# A helical minibinder against a Bacteroidales GTP pyrophosphokinase

The starting design was a 77-residue minibinder with three helices, set against a GTP pyrophosphokinase from Bacteroidales. All structures and binding outcomes described here were computed, not measured.

Target sequence: MLEKALKLAMEAHEGQVDKAGAPYIFHPIRVACRCKNDTERIAALLHDTVEDSDMTPERLLAEGFPRTIVEAVISLTHYDDEKYSDYVRRCSLNAVARAVKIHDLEDNMDISRLKQVTEKDLKRLNKYLVAYRFLLSVGEE

Starting design: GREKKRKELKKKLEAKLKKFKEEEKKLPEKYGDKVMKGEGVFKELLEFIKEHSKKRDEFYDKLDEEEKKILKEIKSQ

Backbone model:
């Protein structure tokens, strides 16, 4: 399953680049490397495929991914009309999605890959930091 | 005493986490050009994920309860 997830993620993100101009695929790979088990790693590799490509949950099921992984990817997909705080709360309600989103935010907040930090970057980083601290706190009751 | 031992342990854990992050950050340097050119690196990237994850799993599996608490503090800073 891990091999198939990497293959599909590389296809989905083909030609895409991050803010530093590097191939986008390295982001989901770094997120996956931070995960603690293969279920989370597979979800991490796929976490932006529905949001950023023509991938669908139905195709993921057809490829043979377990419902647990596909549900996590659905939870990790931000809708255009959805408030970011509502999206983050939805991630917090799925254990796999929560774990992946924490590491997604860690990678997204790594400013060392940026040449310059813009005012837009600062607003985005503040939003991410709030989400990150919320997600870390939810699992500690 | 115990405060010095805890600070030394925290530094050790921070150094190990930093090492994992540094390896992760080298991916564009190692493979970026080949990915941009459409050259096959699938096996290399798959092997990186498997080997890096194994090293991280082994690191986390060896942590005692005090180390786990310190790691939570590091991540919440």
């Amino acid at each position: 399953m891990l091999e198939k997830a990497l293959k599909l993620a590389m296809e989905a993100h083909e030609g895409q680049v991050d803010k530093a101009g590097a191939p986008y695929i390295f982001h989901p790979i770094r997120v996956a490397c931070r995960c603690k088990n293969d279920t989370e790693r597979i979800a991490a590799l796929l976490h932006d495929t529905v949001e950023d490509s023509d991938m669908t949950p139905e195709r993921l099921l057809a490829e043979g991914f377990p419902r647990t992984i596909v549900e996590a990817v659905i939870s990790l997909t931000h809708y255009d009309d959805e408030k970011y705080s509502d999206y983050v709360r939805r991630c917090s309600l799925n254990a796999v999605a929560r774990a992946v989103k924490i590491h997604d935010l860690e990678d997204n907040m790594d400013i060392s890959r940026l040449k310059q930090v813009t005012e837009k970057d600062l607003k985005r980083l503040n939003k991410y930091l709030v989400a990150y601290r919320f997600l870390l706190s939810v699992g500690e009751e | 005493g115990r405060e010095k031992k805890r600070k030394e342990l925290k530094k050790k854990l921070e150094a190990k986490l930093k090492k994992f992050k540094e390896e992760e950050k080298k991916l564009p340097e190692k493979y970026g050009d080949k990915v941009m050119k459409g050259e096959g690196v699938f096996k290399e990237l798959l092997e990186f994920i498997k080997e890096h994850s194994k090293k991280r799993d082994e690191f986390y599996d060896k942590l005692d309860e005090e180390e786990k608490k310190i790691l939570k503090e590091i991540k919440s800073q």

The binder's first helix lay across target Pro23 and Phe26 and reached Ser112. Its second covered a nonpolar patch formed by target Leu2, Leu6, Met10 and Ile29, then passed Cys33, Arg34 and Arg41. Its third touched target Tyr132. Every replacement below was made in the binder.

## The second helix and its neighbours

The first mutant combined Tyr31Ser, Val41Thr and Arg56Ile. Tyr31 had rested on target Phe26, Val41 had no steady contact, and Arg56 had touched target Arg34 and hydrogen-bonded to the Cys33 backbone. As a result of these replacements, predicted affinity fell sharply. Ser31 still met Phe26, while Thr41 and Ile56 only grazed the target. Losing the aromatic ring or the hydrogen bond may have mattered.

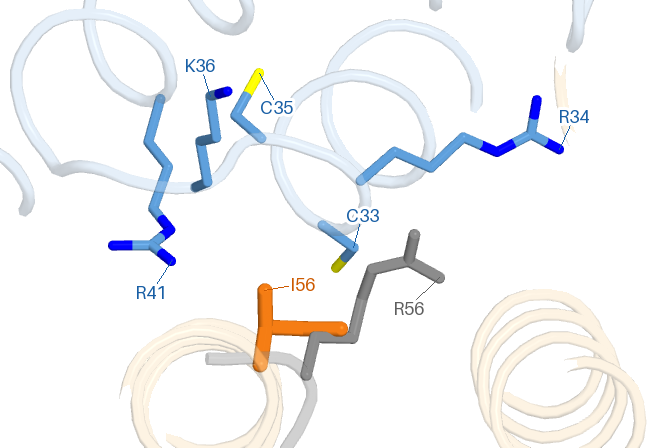
Arg56Ile near target Cys33, Arg34 and Arg41, with the old side chain gray, the new one orange and target residues blue. Dashes in these pictures mark polar contacts in a single prediction; a bond that most other predictions lack is treated as absent in the text.

Asp57Asn altered a residue that formed a salt bridge with target Arg41. The mutant's predicted affinity was higher than that of the starting design, and it became the best design so far. Asn57 lay against target Lys36 and hydrogen-bonded to its backbone. An amide can donate hydrogen bonds as a carboxylate cannot, which perhaps suited this loop.

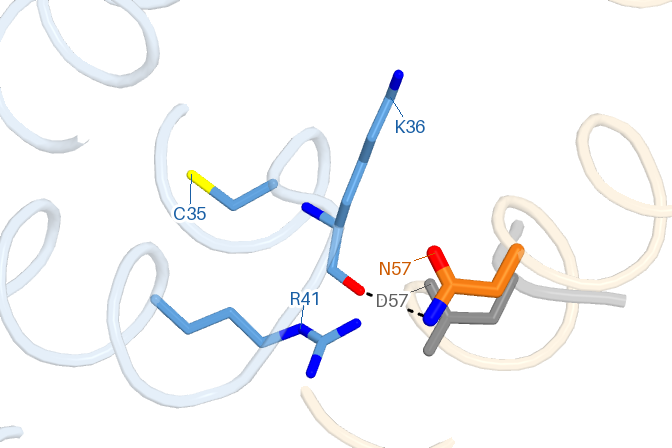
Asp57Asn near target Cys35, Lys36 and Arg41.

Leu45Arg changed a side chain nestled against target Met10 and Ile29. Carrying it, the binder was predicted to interact far more weakly than the best design so far. No reliable binding arrangement emerged, probably because burying a charge among nonpolar groups is costly.

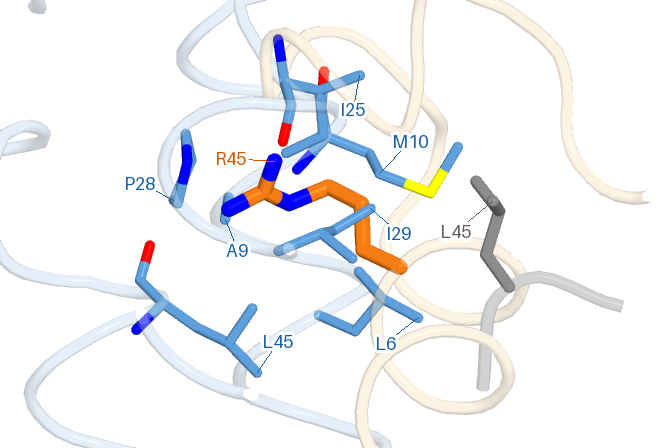
Leu45Arg, overlaid on the earlier pose, near target Leu6, Met10 and Ile29.

Gly32Trp, Leu46Phe and Ile49Trp came together. Gly32 had skimmed target Pro23 and Phe26, Leu46 had touched Leu2, Glu3 and Leu6, and Ile49 had met the target's Leu6, Ile29 and Leu45. Computed affinity dropped steeply. The binder moved to another surface, with Phe46 on target Tyr79 and Trp49 on Arg90 and Leu93. The original site apparently could not hold all three larger side chains.

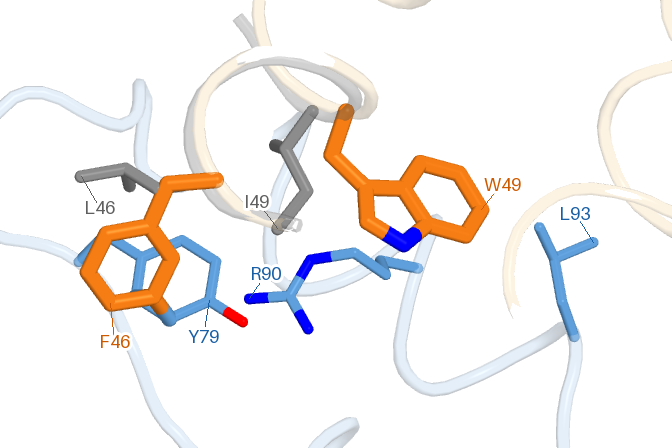
Ile49Trp and Leu46Phe near target Tyr79, Arg90 and Leu93, with the old binder overlaid on the mutant's pose.

Another mutant carried Leu27Gln, Ser53Phe and Arg56Trp. Leu27 had touched target Phe26 and Ile29, Ser53 had hydrogen-bonded to Arg41, and Arg56 had lain beside the like-charged Arg34. Its predicted affinity seemed about the same, and it was not retained. Phe53 spread over target Leu2, Ala32, Cys33 and Arg41, possibly offsetting the lost hydrogen bond and the sparser contacts of Gln27 and Trp56.

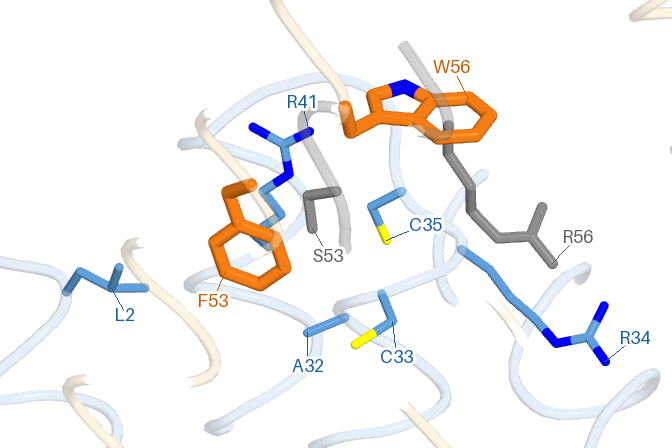
Ser53Phe and Arg56Trp near target Leu2, Cys33, Arg34 and Arg41.

## The rim of the interface

Met36Lys, Phe42Leu and Ser76Leu involved all three helices. Met36 had touched target Pro23, Phe42 had covered Glu3, Leu6 and Lys7, and Ser76 had brushed Arg133 and Leu136. With these replacements, the modelled interaction was stronger, making this the best design so far. Lys36 and Leu42 kept their predecessors' partners, while Leu76 settled against Arg133 and Leu136 and made a backbone hydrogen bond to Arg133. Fuller packing of the third helix was a plausible, though unisolated, cause.

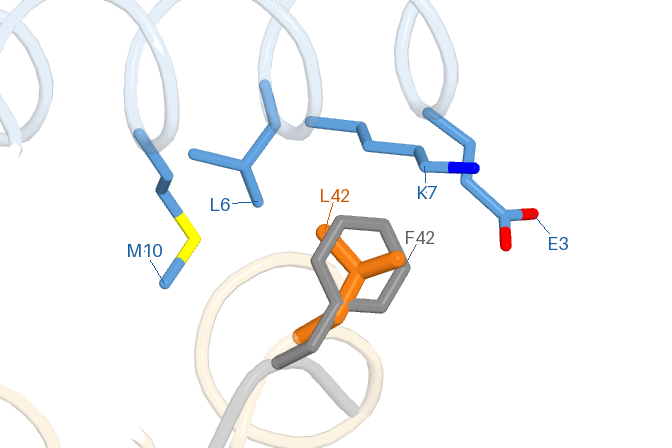
Phe42Leu near target Glu3, Leu6, Lys7 and Met10.

Arg2Ser, Lys25Asn and His52Asn followed. Arg2 had no steady partner, Lys25 had hydrogen-bonded to target Ser112, and His52 had touched Cys33. Predicted affinity rose as a result, and all three were carried forward. Ser2 stayed clear and Asn52 remained on Cys33, but Asn25 hydrogen-bonded to both target Asp110 and Arg113. Its amide, at once donor and acceptor, may have suited that oppositely charged pair.

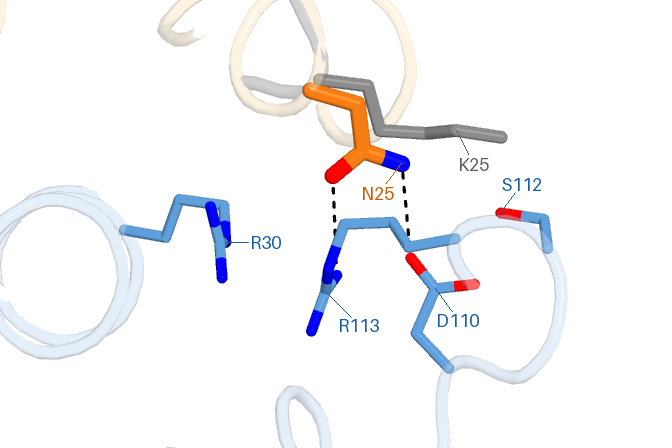
Lys25Asn near target Asp110, Ser112 and Arg113.

## The surface around target Phe26 and Cys33

Tyr31Ile, Gly32Leu and Ser53Met changed the ring on target Phe26, the glycine beside it, and the serine touching Cys33 and Arg41. Predicted affinity appeared much lower than that of the best design so far. Leu32 reached Pro23 and Phe26, but Ile31 lost steady contact, and Met53 touched Arg41 without a hydrogen bond. Binder Pro28 also left target Ala22, suggesting that the first helix was less well seated.

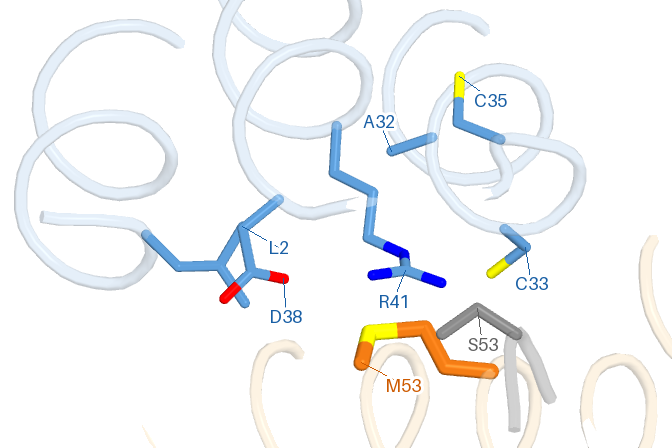
Ser53Met near target Cys33, Asp38 and Arg41.

Leu45Glu, Phe48Tyr and Asn52Asp ran along the second helix, where Leu45 met target Met10 and Ile29, Phe48 met Ile29 and Cys33, and Asn52 met Cys33. Carrying them, the binder was expected to bind far more weakly, and it could not be placed with confidence. As with arginine earlier, a charge at position 45 was a likely cause, although the other replacements also added polarity.

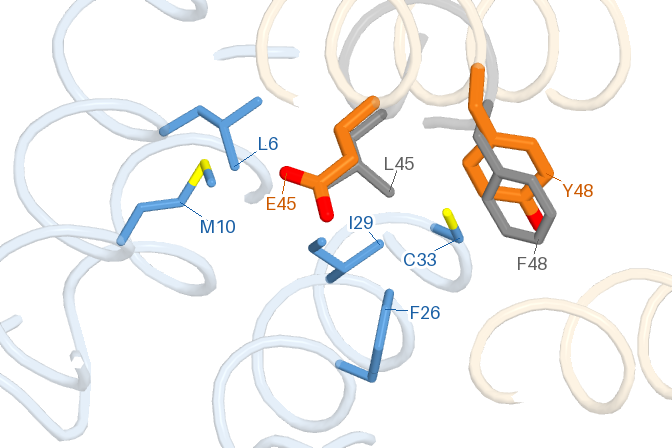
Leu45Glu and Phe48Tyr near target Met10, Ile29 and Cys33.

Phe59Trp enlarged a residue with no steady target contact. Computed affinity held roughly level, and the replacement was not adopted. Trp59 also lacked a partner, so its larger ring presumably had little to offer the interface.

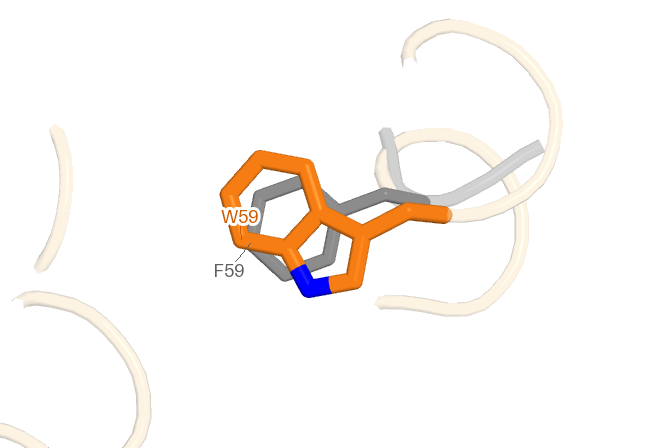
Phe59Trp, with no target residue close enough to be drawn.

## Polar contacts and the nonpolar patch

Lys21Tyr, Lys36Ile and Lys75Asp removed three binder lysines. Lys21 had formed a salt bridge with target Asp110, Lys36 had touched Pro23 and hydrogen-bonded to the Gly21 backbone, and Lys75 had rested on Tyr132. The mutant's predicted affinity was far lower. Tyr21 turned to target Arg34, Ile36 kept only Pro23, and Asp75 approached Glu106. Lost polar bonds and repulsion between the acids could both have contributed.

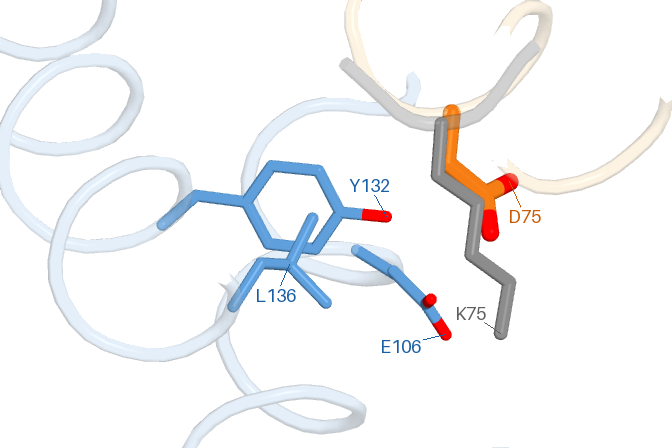
Lys75Asp near target Glu106, Tyr132 and Leu136.

Asn25Trp, Leu42Arg and Arg56Ala altered the contacts with target Asp110 and Arg113, with Glu3, Leu6 and Lys7, and with Arg34, respectively. This binder's modelled interaction was much weaker, and its position was uncertain. Tryptophan could not have reproduced the amide's paired hydrogen bonds, and arginine may have fitted poorly beside Leu6 and Lys7, but neither effect was isolated.

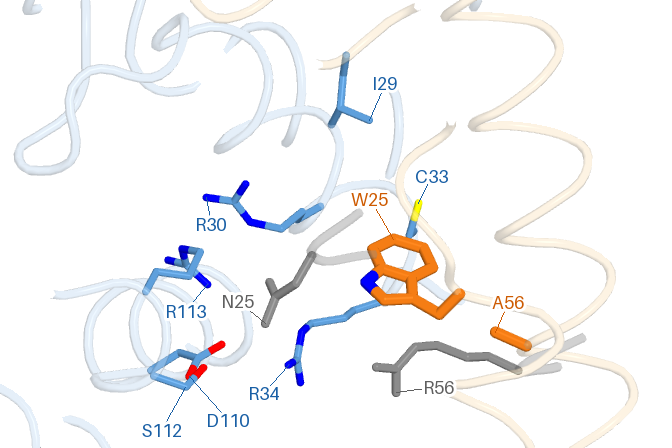
Asn25Trp and Arg56Ala, overlaid on the earlier pose, near target Arg34, Asp110 and Arg113.

Leu45Phe returned to the side chain on target Met10 and Ile29. Predicted affinity was essentially unchanged, and leucine stayed. Phe45 additionally reached target Leu6 and Phe26, while the first helix lost contacts with Gly21, Ala22 and Arg30. The patch seemed to accept a larger nonpolar group without rewarding it.

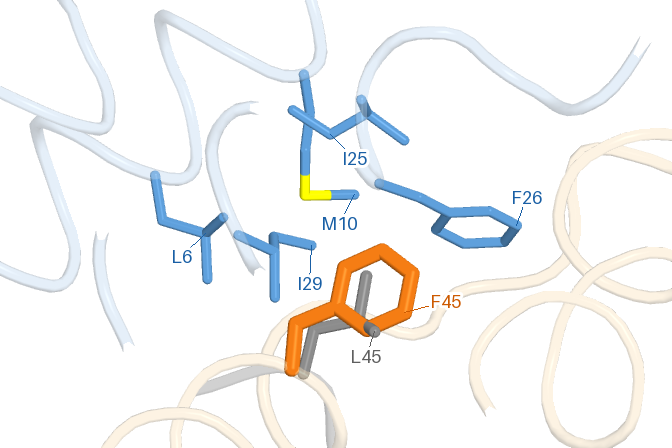
Leu45Phe near target Leu6, Met10, Phe26 and Ile29.

Tyr31Phe, Arg56His and Leu76Phe changed residues lying on target Phe26, on Arg34, and on Arg133 and Leu136, respectively. Computed affinity seemed comparable to that of the best design so far, which stood. Phe31 kept Phe26, His56 hydrogen-bonded to the Arg34 backbone, and Phe76 extended to Ser137. At position 31, the ring probably mattered more than the hydroxyl.

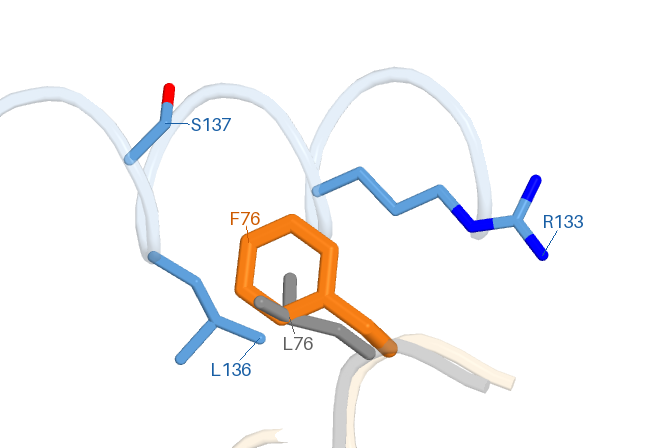
Leu76Phe near target Arg133, Leu136 and Ser137.

## The surroundings of target Arg34 and Arg41

Glu24Arg, Asn25Ser and Lys72Glu were combined. Glu24 had touched target Arg30 and Cys33, Asn25 had bridged Asp110 and Arg113, and Lys72 had grazed Leu136. The resulting interaction was predicted to be far weaker. Arg24 approached target Arg34, Glu72 approached Glu140, and Ser25 had no steady partner. Two like-charge pairings and the missing hydrogen bonds were all plausible causes.

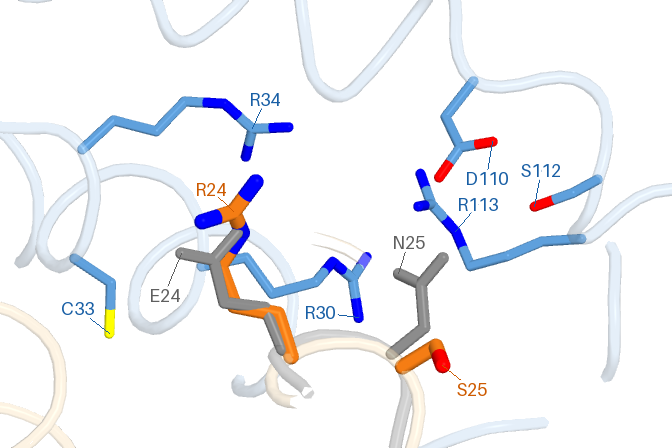
Glu24Arg and Asn25Ser near target Arg30, Arg34, Asp110 and Arg113.

Glu24Trp, Gly32Tyr and Phe48Ile replaced the glutamate on target Arg30 and Cys33, the glycine near Pro23 and Phe26, and the ring on Ile29 and Cys33. Predicted affinity decreased greatly. Trp24 met Arg34 and Tyr32 met Pro23, but Ile48 scarcely reached Cys33. Thinner packing at position 48 or crowding at position 32 may have been responsible.

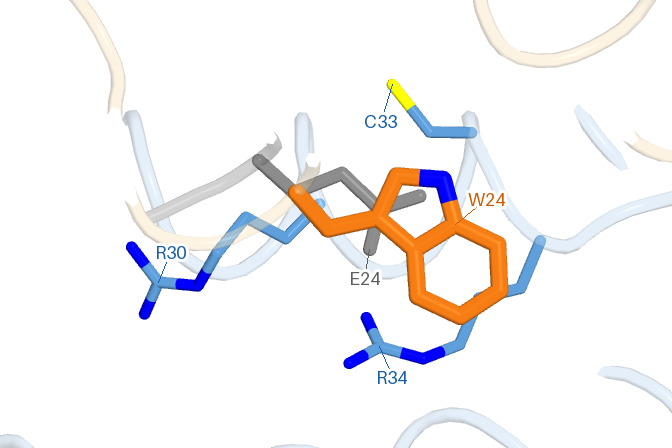
Glu24Trp near target Arg30, Cys33 and Arg34.

Ser53Glu changed the serine that touched target Cys33 and hydrogen-bonded to Arg41. The mutant's expected affinity was far below that of the best design so far. Glu53 gained a salt bridge with Arg41 but also approached target Asp38, and binder Asn57 lost its hydrogen bond to the target backbone. Since phenylalanine had been tolerated here in combination, charge was a likelier cause than size.

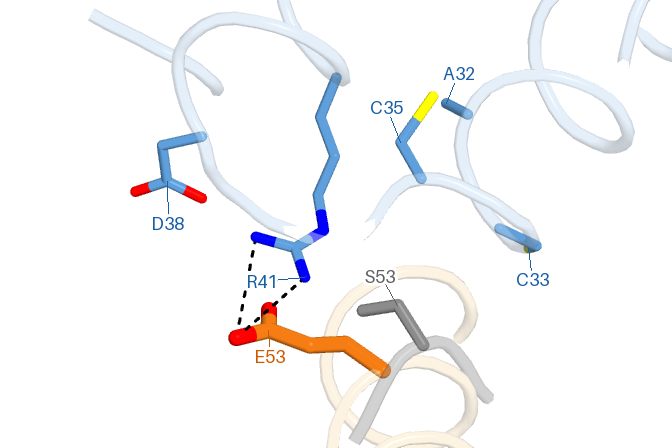
Ser53Glu near target Cys33, Asp38 and Arg41.

## What the predictions favor

The best design overall carried Arg2Ser, Lys25Asn, Met36Lys, Phe42Leu, His52Asn, Asp57Asn and Ser76Leu. It was predicted to bind far better than the starting design, through a confidently modelled interface.

Final design: GSEKKRKELKKKLEAKLKKFKEEENKLPEKYGDKVKKGEGVLKELLEFIKENSKKRNEFYDKLDEEEKKILKEIKLQ

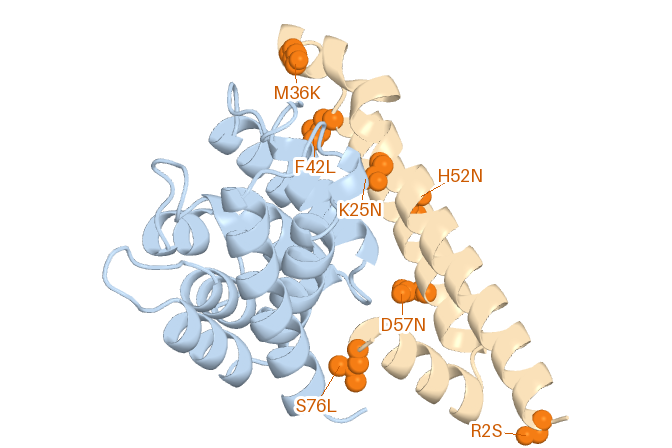
The final complex, with the target pale blue, the binder pale orange and side chains that differ from the start as orange spheres.

The predictions favor a nonpolar face on the binder's second helix, with Leu42, Leu45, Leu46, Phe48 and Ile49 covering the target surface around Leu6, Met10 and Ile29. Position 45 accepted leucine or phenylalanine, but no mutant with a charge there. Against target Phe26, they favor an aromatic ring at binder position 31 and glycine at 32, although both were tested only in combination.

At the rim, they favor asparagine at binder position 57, beside the target's Lys36 backbone, and a neutral residue at 53. With less certainty, they favor Asn25 between target Asp110 and Arg113, lysines at binder positions 21, 36 and 75, and a nonpolar residue at 76 against target Leu136. They disfavor crowding the central contacts with several large rings, and placing like charges near target Arg34, Asp38, Glu106 or Glu140, though the binder's existing Arg56 was tolerated beside Arg34. A salt bridge to target Arg41 was no guide to better predicted binding.